# A nanobody against a ParB-like nuclease family protein

An aspartate stands out in this site, an acidic side chain on a strand amid arginines and nonpolar residues. It belongs to the target, a ParB-like nuclease family protein from Solirubrobacter, possibly represented here by a single domain. The binder is a 112-residue nanobody.

Target sequence: MFPTGNTHMDAQRAFDKASRAQRRSAIVNRLRRQCAECLRLQVHDTTFRAVRHASGVKEIPLEEISATVEPARARQFDADFRPSGKRTRARWERLWVAEQRGEVIPPISVVRTHAGYAVIDGHHRVSVAKSRGAITIDAVVSAA

Starting nanobody: EVQLVESGGGLVQAGGSLRLSCVASGITISDSSLAWYRQPPGNERDWVATIAGDYLIYADSVKGRFTVSRDNAKNTLYLQMNSLEPEDTATYYCWDDDELIWGQGTLVTVSS

All structures and binding outcomes here come from prediction, not experiment. Numbering is sequential along each chain and follows no antibody scheme. Each trial mutates the current lead, the best binder so far.

## 1. S33N+Y55I

The starting design has no reliable pose, so binder residues S33 in CDR1 and Y55 in CDR2 have no assignable contacts. S33N+Y55I is predicted to be favorable for binding and becomes the current lead.

A pose emerges in which N33 rests against target D121 and hydrogen-bonds to it, while I55 packs against target R52, V69 and I120. An amide suits a carboxylate and isoleucine suits nonpolar neighbors, but this trial cannot divide the credit.

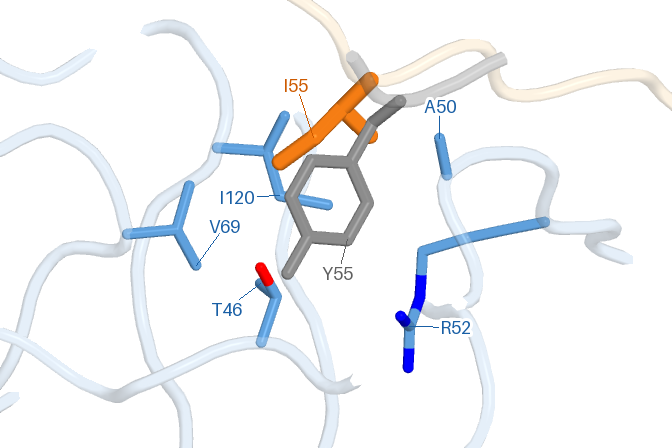
Y55I near target R52, V69 and I120, with the old side chain gray, the new one orange and target residues blue. Each close-up shows one of several predicted models, with close polar atoms joined by dashes; the discussion ignores those that don't recur across predictions.

## 2. N33S+I55P

Binder N33 hydrogen-bonds to target D121, and I55 lies against target R52, V69 and I120. Variant N33S+I55P is predicted to be strongly affinity-lowering.

No dependable pose remains. Serine may fall short of the aspartate, and proline may distort CDR2; either could be responsible.

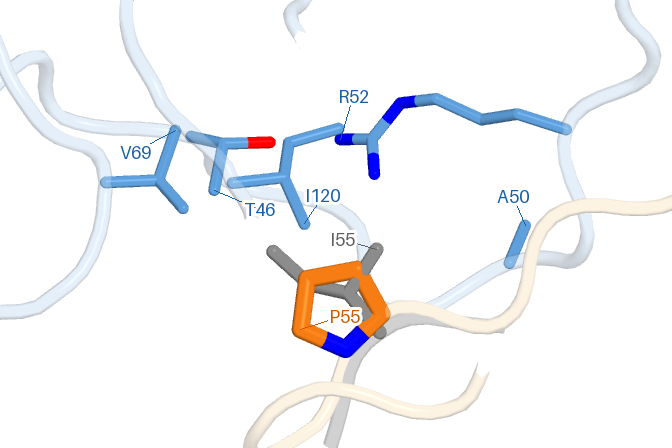
I55P near target R52, V69 and I120.

## 3. A52Y

Binder A52, in CDR2, only grazes target I120 and D121. Assuming the binder acquires A52Y, the complex is expected to be far less stable.

The model no longer places the binder with confidence. Alanine's light contact probably reflects a tight space that cannot take an aromatic ring.

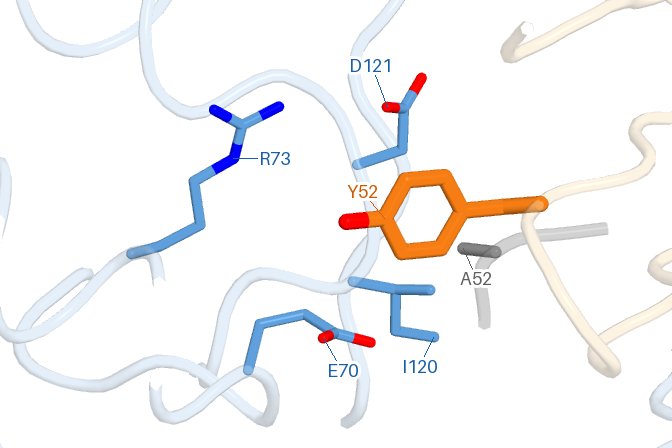
A52Y near target E70, R73, I120 and D121.

## 4. I55Y

This mutation restores the original tyrosine where binder I55 meets target R52, V69 and I120. Predicted engagement of the target by the I55Y variant wanes.

The pose becomes uncertain even with N33 present, so isoleucine contributes in its own right. Its compact, branched shape likely fits this patch better than a long phenolic side chain.

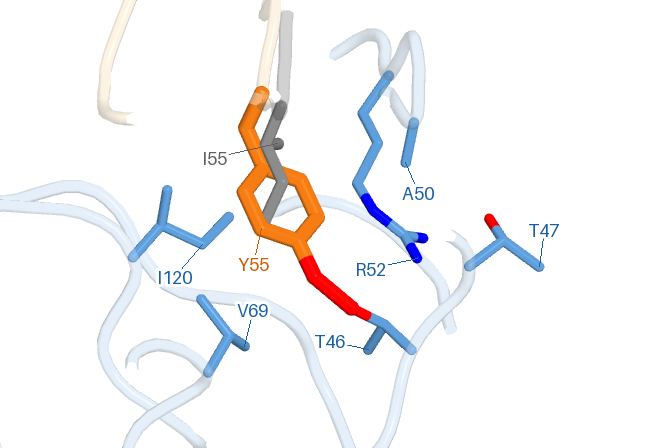
I55Y near target A50, R52, V69 and I120.

## 5. I57T

Binder I57, also in CDR2, packs against target R52, H53 and I120. In comparison to the current lead, the binder carrying I57T shows a predicted loss of affinity.

No trustworthy pose is found. Threonine keeps the branching but is shorter and polar, so it probably covers target I120 less well.

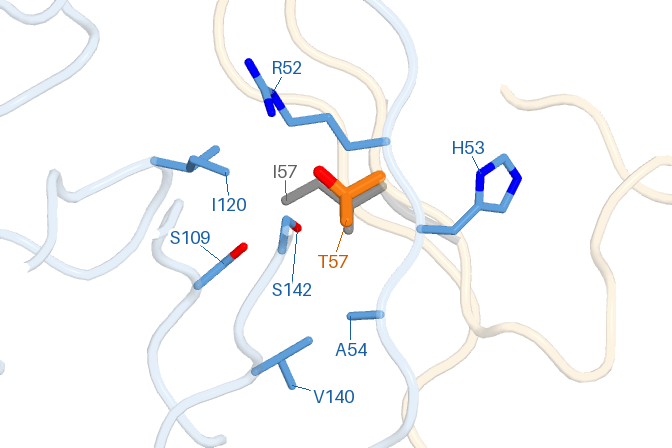
I57T near target R52, H53 and I120.

## 6. I55L+Y58I

Binder I55 contacts target R52, V69 and I120. Its CDR2 neighbor Y58 lies on target V51 and H53 and forms backbone hydrogen bonds with target R52 and A54. I55L+Y58I is predicted to be highly unfavorable for binding.

The binder loses its defined placement. Both replacements are hydrophobic, which suggests that shape matters too, although their effects cannot be separated.

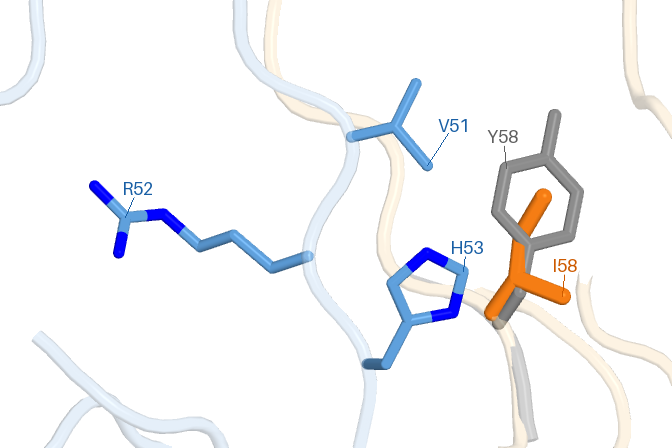
Y58I near target V51, R52 and H53.

## 7. N33L+I57R

Binder N33 hydrogen-bonds to target D121, while I57 sits against target R52, H53 and I120. Variant N33L+I57R is classed by prediction as sharply affinity-lowering.

There is no credible pose. Leucine's side chain cannot donate a hydrogen bond, and arginine would bring positive charge close to target R52. Either change might be enough.

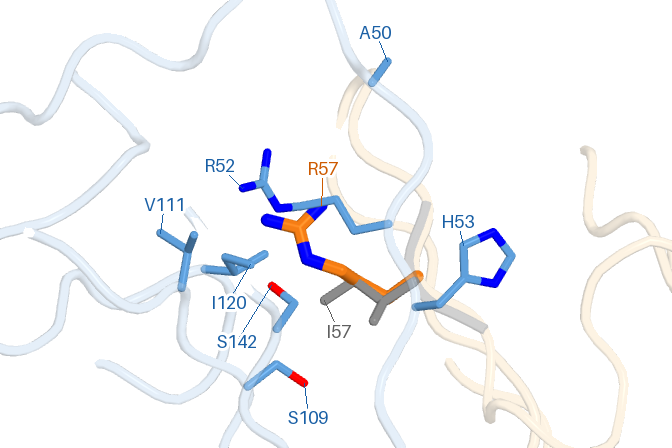
I57R, laid onto the earlier design's pose, near target R52, H53 and I120.

## 8. A52L

A leucine replaces binder A52, which brushes target I120 and D121. With A52L, the modelled complex is much less stable.

The pose again dissolves. Aliphatic leucine fares as poorly as aromatic tyrosine, pointing to bulk as the likely problem.

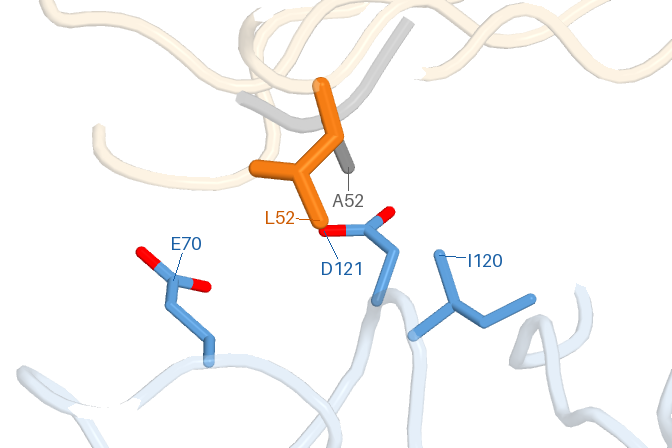
A52L near target E70, I120 and D121.

## 9. I57W

Tryptophan takes the place of binder I57 against target R52, H53 and I120. Computed engagement of the target by the I57W variant falls steeply.

The variant has no well-defined pose. Together with the threonine result, this suggests a space suited to a medium-sized nonpolar side chain, which an indole would overfill.

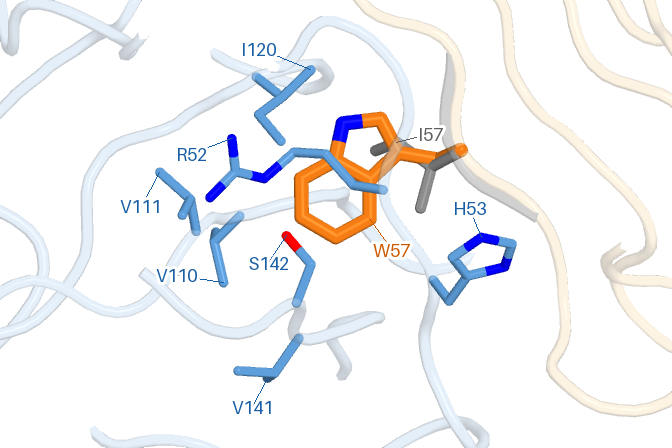
I57W, laid onto the earlier design's pose, near target R52, H53 and I120.

## 10. Y58D

Binder Y58 covers target V51 and H53, and its backbone pairs with target R52 and A54. Relative to the current lead, the binder carrying Y58D shows a large predicted loss of affinity.

Confidence in the pose disappears. Aspartate could in principle make the same backbone bonds, so the ring's packing probably helps hold that pairing in place.

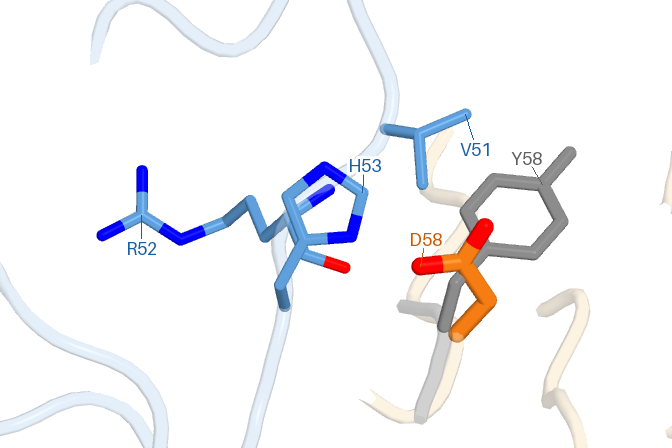
Y58D near target V51, R52 and H53.

## 11. D97N

Binder D97, in CDR3, forms salt bridges with target R91 and R125 and presses against the like-charged target D121. D97N is predicted to be highly favorable for binding and becomes the current lead.

N97 still packs against target D121 and now hydrogen-bonds to it. Turning repulsion into a hydrogen bond apparently outweighs the lost salt bridges. The gain comes even though binder D98 now lies near target D121, binder D60 loses contact with target A54, and binder L100 leaves target R94.

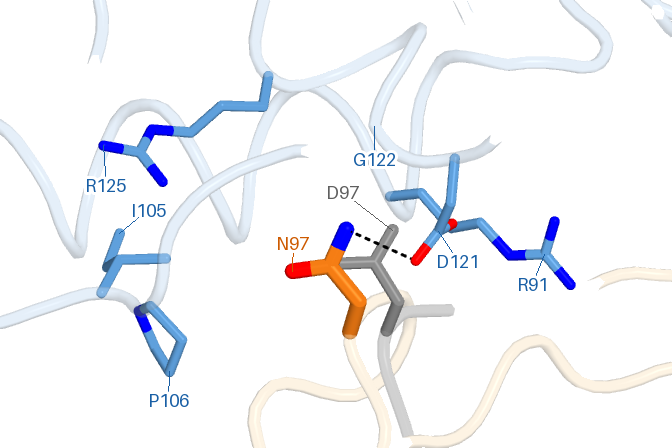
D97N near target R91, D121 and R125.

## 12. A52Y

A52Y is tried again, now with N97 present; binder A52 still just touches target I120 and D121. The variant is predicted to be strongly affinity-lowering.

Once more no reliable pose results. The improvement in CDR3 does not seem to compensate for crowding in CDR2.

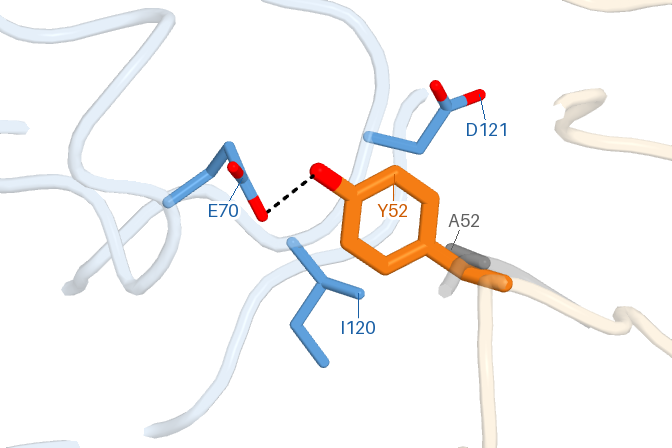
A52Y near target E70, I120 and D121.

## 13. L56M

Binder L56, in CDR2, makes backbone hydrogen bonds with target A50 and R52 and packs against target V51. Assuming the binder acquires L56M, the complex is expected to be about as stable as before, and the lead is unchanged.

M56 keeps the backbone bonds but gives up the contact with target V51. The main chain seems to do most of the work here.

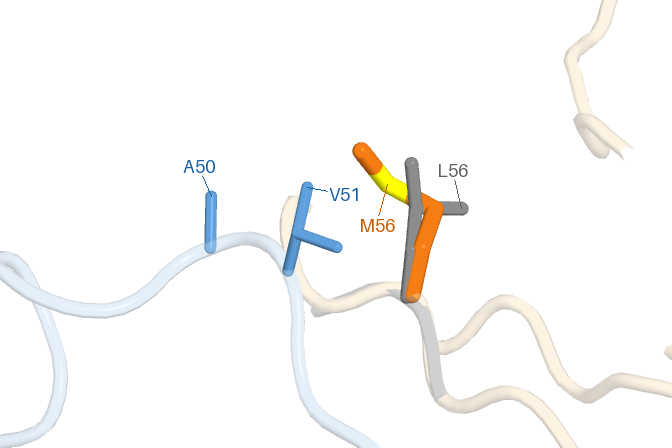
L56M near target A50 and V51.

## 14. E99Q

Binder E99, in CDR3, forms a salt bridge with target R94. Predicted engagement by the E99Q variant persists essentially unchanged, and the mutation is not carried forward.

Q99 only skims target R94, which gains a hydrogen bond involving the backbone at binder D98. Binder I55 also slips off target V69. The salt bridge may be worth little, or the new bond may offset its loss.

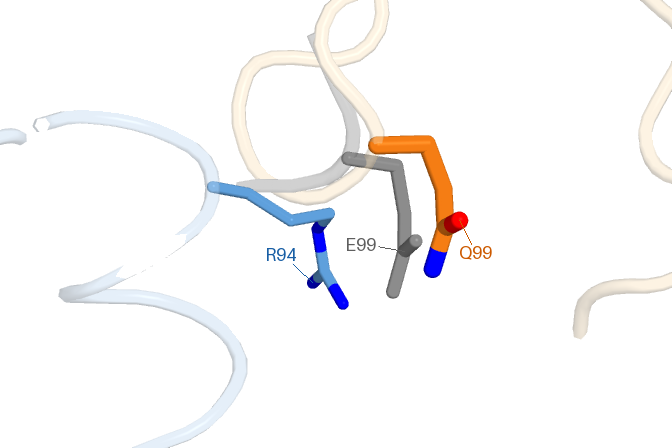
E99Q near target R94.

## 15. N97S

Binder N97 packs against target D121 and hydrogen-bonds to it. In comparison to the current lead, the binder carrying N97S shows a predicted gain in affinity and takes its place.

S97 keeps the hydrogen bond without the packing, and binder D60 regains contact with target A54. A smaller neutral donor may let the interface settle more comfortably, though the contacts alone do not establish this.

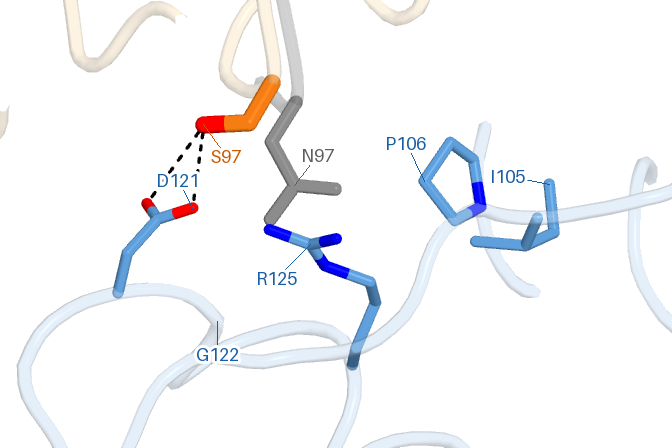
N97S near target P106, D121 and R125.

## 16. L56T

Binder L56 touches target V51 and pairs through its backbone with target A50 and R52. L56T is predicted to be roughly neutral for binding, so leucine stays.

Like methionine, threonine preserves the backbone bonds and loses the contact with target V51. This supports a mainly backbone role for the position.

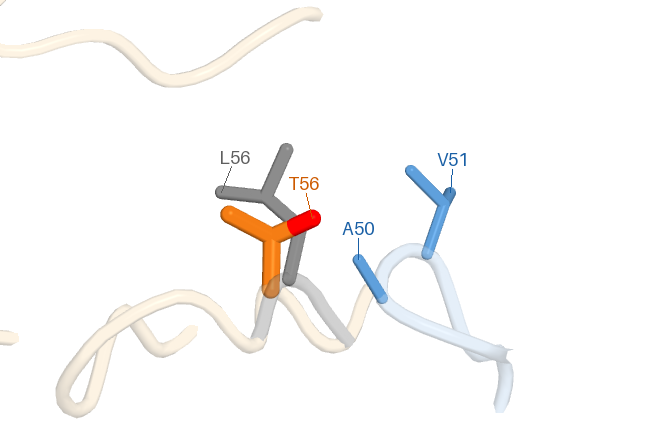
L56T near target A50 and V51.

## What the target asks of a binder

The best design, from trial 15, carries S33N+Y55I+D97S. It is predicted to bind far better than the start, with moderate confidence in the interface.

Final nanobody: EVQLVESGGGLVQAGGSLRLSCVASGITISDSNLAWYRQPPGNERDWVATIAGDILIYADSVKGRFTVSRDNAKNTLYLQMNSLEPEDTATYYCWDSDELIWGQGTLVTVSS

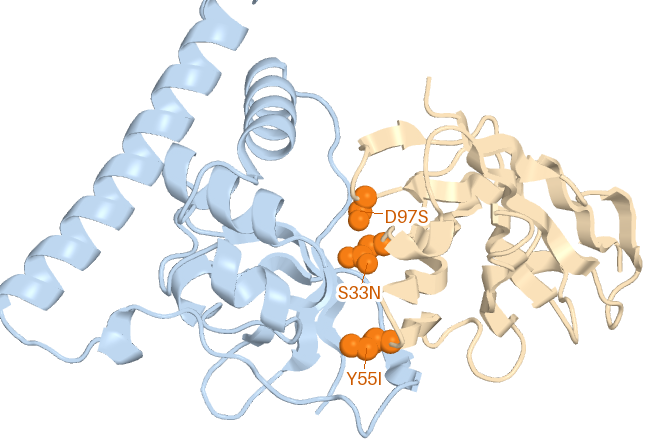
The final complex, with the target pale blue, the binder pale orange and side chains that differ from the start shown as orange spheres.

The predictions favor neutral hydrogen-bond donors facing target D121. At binder position 97, serine does best and asparagine also surpasses aspartate. Binder N33 bonds to the same residue, although it is never varied alone.

They also favor a CDR2 that pairs by its backbone with target A50, R52 and A54. Isoleucines at binder positions 55 and 57 cover target I120, and tyrosine at 58 lies over target V51 and H53. Position 52 is best kept small, while 56 accepts leucine, methionine or threonine, and 99 accepts glutamate or glutamine.

Other modelled contacts go untested. Binder W47 meets target A54 and V140, binder Y37, W95 and W102 pack around target P106 and P107, and binder D98 forms a salt bridge with target R91.

The changes to avoid, according to the predictions, are bulk at binder position 52, large aromatics at 55 or 57, threonine at 57, and aspartate at 58 or 97, even where that acid could pair with the target's arginines.